# Side-chain changes in a minibinder against a DUF2442 domain

The site on this DUF2442 domain-containing protein from Acidobacteriota poses a problem of mixed chemistry. Hydrophobic side chains from helices, strands and loops lie among charged residues and backbone groups, so a binder must cover nonpolar surface without stranding polar atoms. All structures are modelled, and every binding outcome is a prediction from those models, not a measurement.

Target: MLERIGYALQKGREVERTLVGIEPFGQMIDLLAILPPEIPLPEIVVESENQIGLDWDEGSRRVLTLTVDDTQYVGFAALIGHEPLYGRVPLAGQIPETVAYLFRRLYPSSILSEPILR

Starting design: SSRKLEIVKILLKFLIRKSEVYGPDEFEKLYEILKKRFGITEEELKELRAEAREEIRKEKAEYNKRN

Folding the sequences together gives this model.
Amino acid sequence: MLERIGYALQKGREVERTLVGIEPFGQMIDLLAILPPEIPLPEIVVESENQIGLDWDEGSRRVLTLTVDDTQYVGFAALIGHEPLYGRVPLAGQIPETVAYLFRRLYPSSILSEPILR
Amino acid sequence: SSRKLEIVKILLKFLIRKSEVYGPDEFEKLYEILKKRFGITEEELKELRAEAREEIRKEKAEYNKRN
């Protein structure tokens, strides 16, 4: 079966109708609104009915995905250089420190306005 | 600012591509969420939606030329 084409037209319409709920959509909006201005906007990818992925793909070994769902957490999955990093951290109105670190690794030539001083 | 408007535009392109999934009432709810969250006017949202539809149309036309 084509995973999303043949069978998916029937099931996909019901899944696509609920492809993203209001809660993960709201979480996506909140995350997009707090992205640093130097960071390019991501590609939006629906992963499941309650999961939205935000993808930054700058080529081999320079990829980051943030995942939002109907919780107050953001998942991250990164391959930047030699070491994969993934996990989940709370999303509470500002970019989590781990995610900010991943952005700095992904875009080191982008000058964040100023380094965060302790 | 223009960054906020760019965000609203990518969200609108996402929603337009999925428009057959959402009914008109659920689409109106998402419009209201976008306006409230980003502090944009109805006129600004209307313009961004039109731009998003035009960009989608151009992308489809470019794909058809290649095939």

The starting design, a 67-residue helical minibinder, is the first template. Each variant is made from and compared with the template, the best design so far. Mutations always refer to the binder.

## 1. R3→F, L11→F, F14→L, V21→N

In binder helix 1, R3 hydrogen-bonds to the backbone of target P36 and I39, L11 lies against target M28, I29 and L32, and F14 covers target V20, F25, I44 and V46. Loop residue V21 meets target E16. Predicted affinity is much lower. No reliable pose emerges, and no single mutation can be blamed.

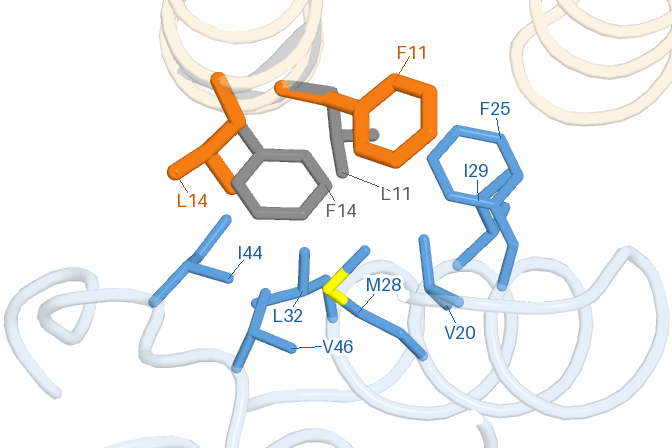
L11→F and F14→L on the template's pose near target F25, M28 and L32, with old side chains gray, new ones orange and target residues blue. Dashes in these pictures mark polar contacts in a single prediction; the description keeps to bonds found in a majority of the models.

## 2. E6→Y, I7→F, V21→Q, L34→I

I7 rests on target L32 and L41, and V21 on target E16. E6 grazes target L41, as does L34, in helix 2, target I29. These mutations are predicted to destabilize the complex greatly. The binder cannot be placed with confidence; added aromatic bulk may crowd helix 1.

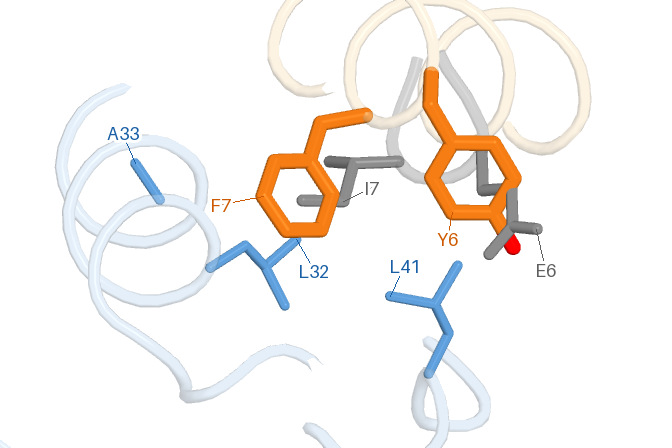
I7→F and E6→Y beside target L32, A33 and L41.

## 3. K18→G, Y22→W, F38→W

K18 brushes target E16, L19 and V46, loop residue Y22 has no stable partner, and F38 contacts target I29. Predicted affinity falls. In a shifted pose, W22 reaches target L19 and V20 and W38 adds target A33, but G18 has no lasting contact and binder R37 leaves target I29. The larger rings may gain surface at the expense of overall fit.

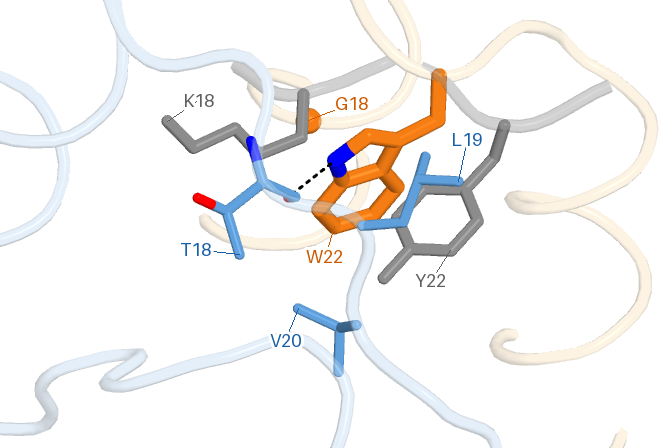
Y22→W and K18→G near target T18, L19 and V20, with the template laid onto the new pose.

## 4. L11→Q, F14→Y, L34→F, R37→M

L11 and F14 cover the hydrophobic patch around target F25 and M28. L34 and R37 border target I29, and R37 forms a salt bridge with target D30. The variant has far lower predicted affinity. It yields no dependable pose, possibly because polar groups enter the patch while the salt bridge is removed.

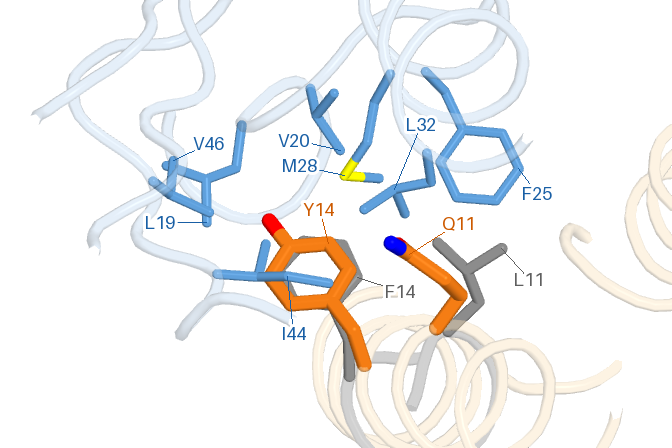
F14→Y and L11→Q on the template's pose near target F25, M28 and I44.

## 5. L15→K, K18→R, V21→Y, I33→V

L15 contacts target F25, K18 and V21 sit by target E16, and I33 skims target I22 and I29. The set is predicted to destabilize the complex. K15 keeps target F25, R18 hydrogen-bonds to the target V20 backbone, and Y21 meets target L19. However, the pose moves and binder I10 loses target L41 and I44, which may outweigh those gains.

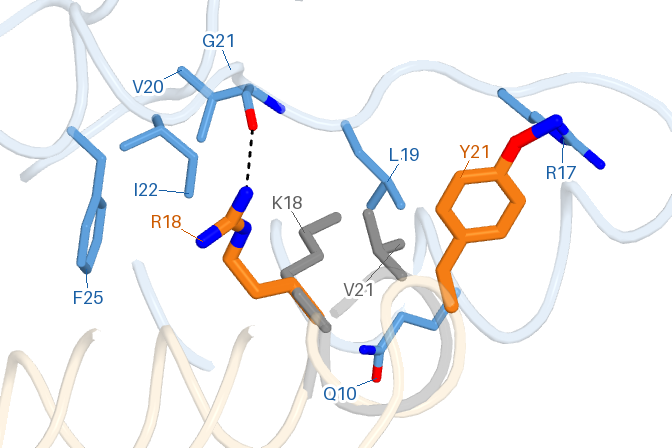
K18→R and V21→Y near target L19 and V20, with the template laid onto the new pose.

## 6. R3→L

Besides its backbone hydrogen bonds, R3 lies against target P37 and L41. Predicted affinity drops sharply with this one mutation. L3 retains only target P37. Arginine probably suits this loop because its long stem covers nonpolar surface while its guanidinium group donates to backbone carbonyls, which leucine cannot do.

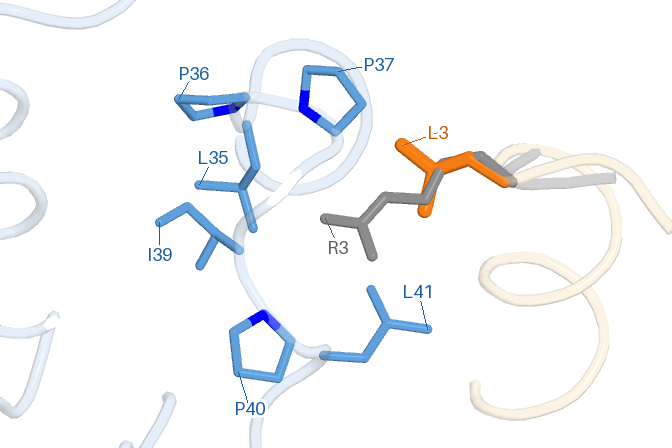
R3→L at the target loop containing P36, P37, I39 and L41.

## 7. F38→M

F38, in helix 2, leans on target I29. Methionine is predicted to stabilize the complex, and this variant becomes the template. M38 keeps that contact, while neighbouring R37 gains packing against target G26 and D30. A slimmer, flexible side chain may let helix 2 settle more closely.

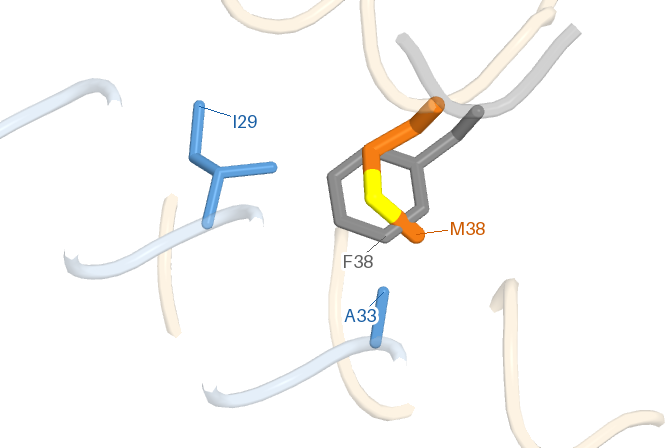
F38→M beside target I29 and A33.

## 8. E20→D, Y22→H, K29→R, R37→K

E20 and Y22 have no persistent partners, K29 contacts target I22, and R37 engages target G26, I29 and D30. Predicted affinity is higher, and all four mutations enter the template.

H22 lies against target L19 and V20 and hydrogen-bonds to the latter's backbone, while binder K18 gains a bond to the target T18 backbone. K37 preserves the salt bridge but loses a hydrogen bond to target G26. D20 stays unengaged, and R29 only grazes target I22. Closer pairing of the loops may help, though no mutation is isolated.

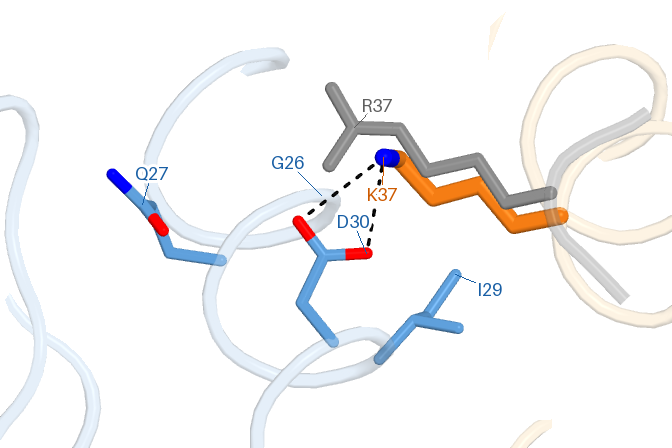
R37→K beside target G26, I29 and D30.

## 9. R3→K, F14→K, V21→L

R3 holds the target's P36–L41 loop, F14 sits among target V20, F25, M28, I44 and V46, and V21 now contacts target R17. A large destabilization is predicted. No credible pose results. Burying K14 is probably costly, and K3 keeps arginine's charge without its hydrogen-bonding geometry.

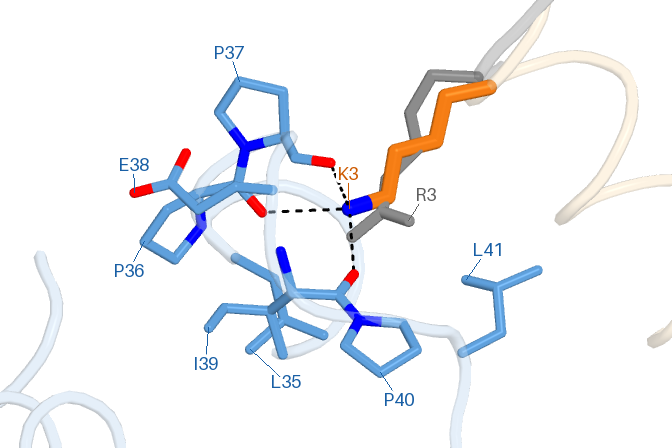
R3→K near target P36, P37 and I39.

## 10. L11→K, H22→F, E26→Y, K37→E

L11 contacts target M28, I29 and L32, H22 and E26 border target L19, and K37 pairs with target D30. Predicted affinity is far lower. The binder adopts a different pose, with K11 at target V20 and F25, F22 and Y26 around target L32, and E37 at target L19. Charge at position 11 and repulsion between E37 and target D30 could each disfavor the original arrangement.

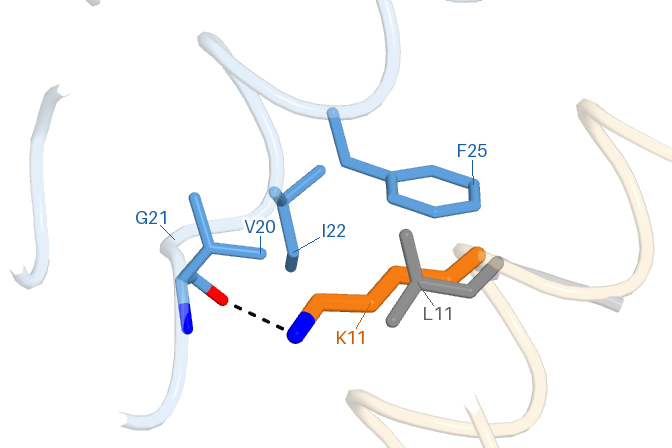
L11→K near target V20 and F25, with the template laid onto the new pose.

## 11. L11→R

L11 nestles against M28, I29 and L32 on the target helix. Arginine alone is predicted to destabilize the complex severely. No trustworthy pose is found. This nonpolar surface probably cannot compensate for stripping water from a charged group, consistent with the lysine and glutamine variants.

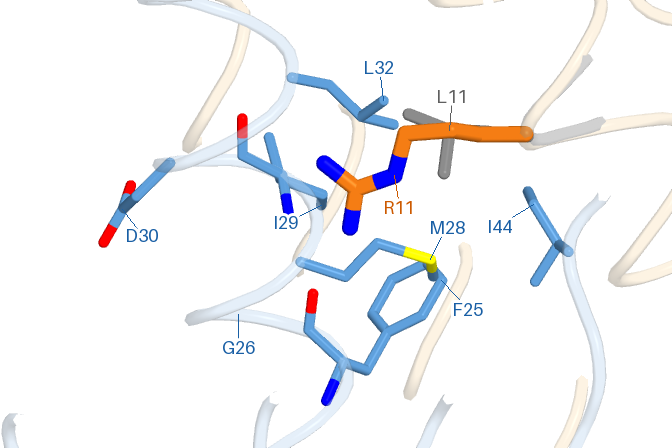
L11→R on the template's pose near target M28, I29 and L32.

## 12. R3→Y, K18→M, I33→H, K37→N

R3 and K18 hydrogen-bond to target backbone, I33 contacts target I22 and F25, and K37 pairs with target D30. The predicted loss of affinity is large. Y3 still covers target P37 and L41, and H33 moves to target G26 and I29, but those hydrogen bonds and the salt bridge disappear. Packing alone seems unable to replace them.

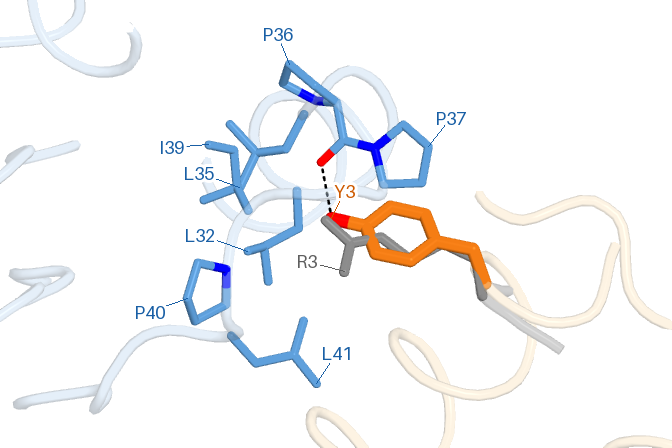
R3→Y near target P36, P37, I39 and L41.

## 13. E26→L, K37→H, E59→M

E26 skims target L19, K37 bridges to target D30, and E59, in helix 3, has no steady partner. Predicted affinity decreases. L26 reaches target I22, M59 remains unengaged, and binder F14 loses target M28. H37 offers target D30 a hydrogen bond in place of the salt bridge, plausibly a weaker link because histidine is mostly uncharged.

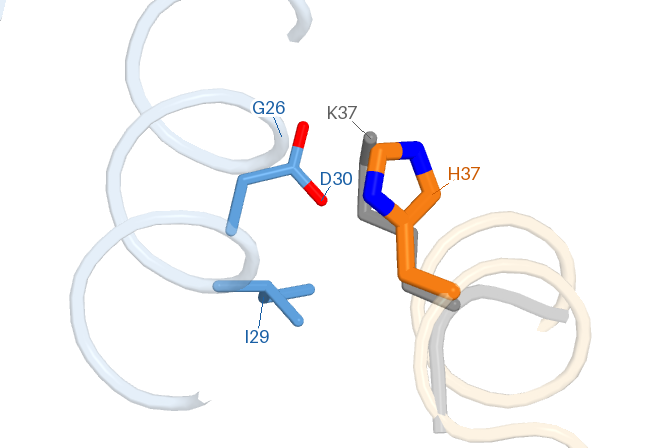
K37→H beside target G26, I29 and D30.

## 14. L11→K, F14→R, V21→L, I33→A

L11, F14 and I33 cover hydrophobic residues of the target helix, including I22, F25 and M28, while V21 touches target R17. The complex is predicted to be much less stable. Its pose is unresolved, as might be expected when charges replace central nonpolar side chains.

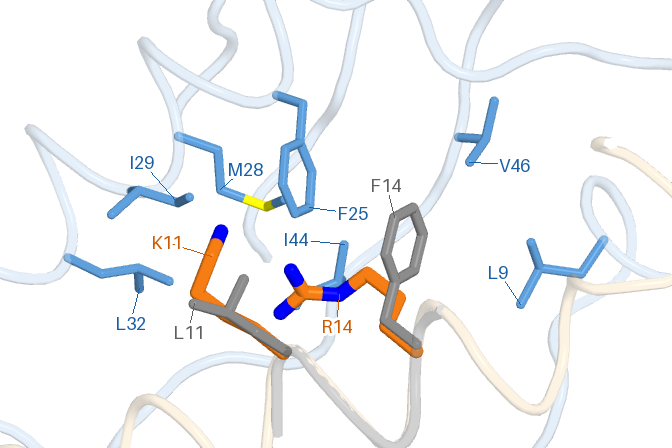
F14→R and L11→K on the template's pose near target F25, M28 and I44.

## 15. L30→M

L30, in helix 2, rests on target I22 and F25. Predicted affinity is essentially unchanged, so the template stays. M30 keeps both partners and adds target V20, and binder Y63 meets target L9. Either hydrophobic side chain appears adequate here.

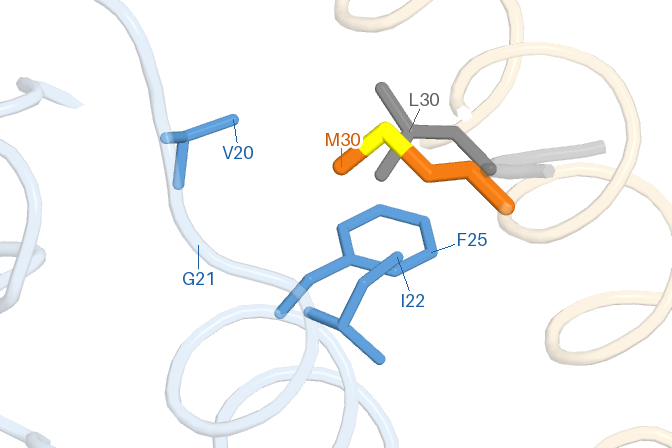
L30→M beside target V20, I22 and F25.

## 16. I10→M, L34→V, E59→Y

I10 contacts target L41 and I44, L34 contacts target I29, and E59 is unengaged. The variant leaves predicted affinity about level and is not carried forward. M10 extends to target L32 and P42, and V34 switches to target F25. Binder L11 and F14 both lose target M28, and L11 also loses target L32, so gains and losses may cancel.

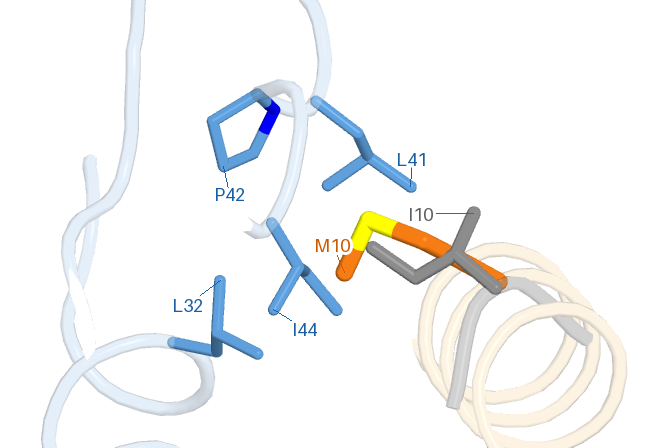
I10→M among target L32, L41, P42 and I44.

## 17. L11→Q, F14→Q, L34→I, E59→R

L11 and F14 share the patch around target M28, L34 meets target I29, and E59 makes no lasting contact. Predicted affinity falls steeply. The model finds no convincing pose, suggesting that even uncharged polar side chains suit this patch poorly.

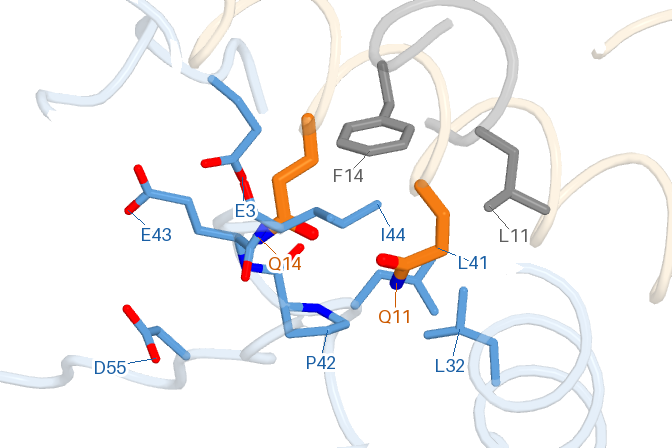
F14→Q and L11→Q on the template's pose near target L32, L41 and I44.

## 18. I10→F, H22→G, L30→M

I10 lies on target L41 and I44, H22 on target L19 and V20, and L30 on target I22 and F25. Together the mutations are predicted to stabilize the complex, and all are kept.

F10 adds target L32 and P42, and M30 adds target L19 and G21. G22 gives up the hydrogen bond to target V20, while binder F27 reaches target L19. Binder R3 loses its bond to target P36 but keeps that to I39. Since L30→M alone is neutral, the gain probably involves the broader F10 ring, room left by G22, or the combination.

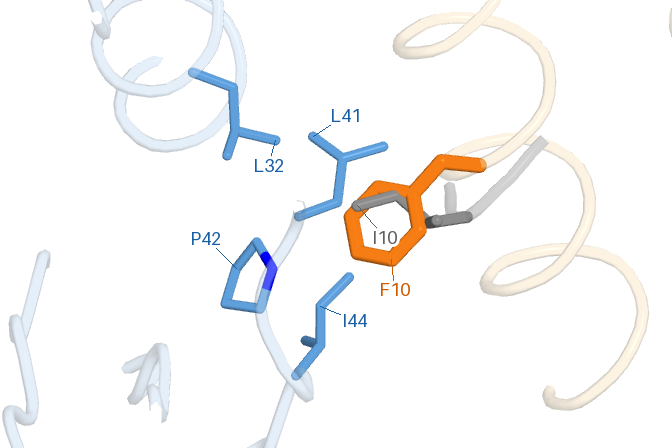
I10→F among target L32, L41, P42 and I44.

## What the target asks of a binder

Variant 18 is the best design overall, with a confidently modelled interface and far higher predicted affinity than the start. It carries I10→F, E20→D, Y22→G, K29→R, L30→M, R37→K and F38→M.

Final design: SSRKLEIVKFLLKFLIRKSDVGGPDEFERMYEILKKKMGITEEELKELRAEAREEIRKEKAEYNKRN

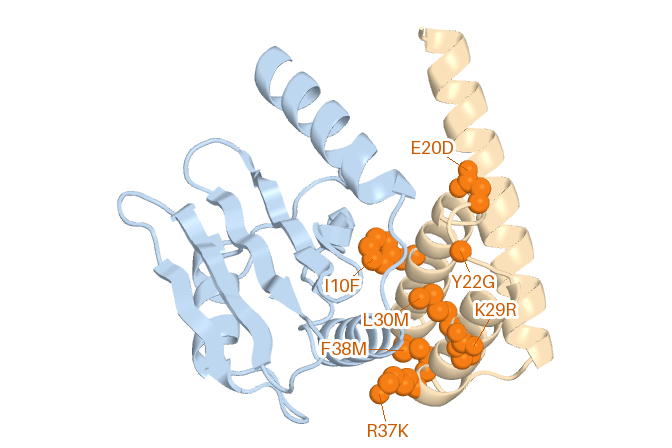
The final complex, with the target pale blue, the binder pale orange and side chains that differ from the start as orange spheres.

The predictions favor a nonpolar face on binder helix 1, where I7, F10, L11, F14 and L15 cover target F25, M28, L32, L41, I44 and V46. On helix 2, they favor leucine or methionine at position 30, beside target I22 and F25, and methionine over phenylalanine at 38, against target I29. They also favor arginine at position 3, bonded to the target loop's backbone, and a positive side chain at 37, facing target D30.

The changes to avoid, on these predictions, are replacing binder R3, putting polar or charged groups at 11 or 14, and removing the positive charge at 37. Single mutations support this for positions 3 and 11, whereas the evidence for 14 and 37 comes only from combinations.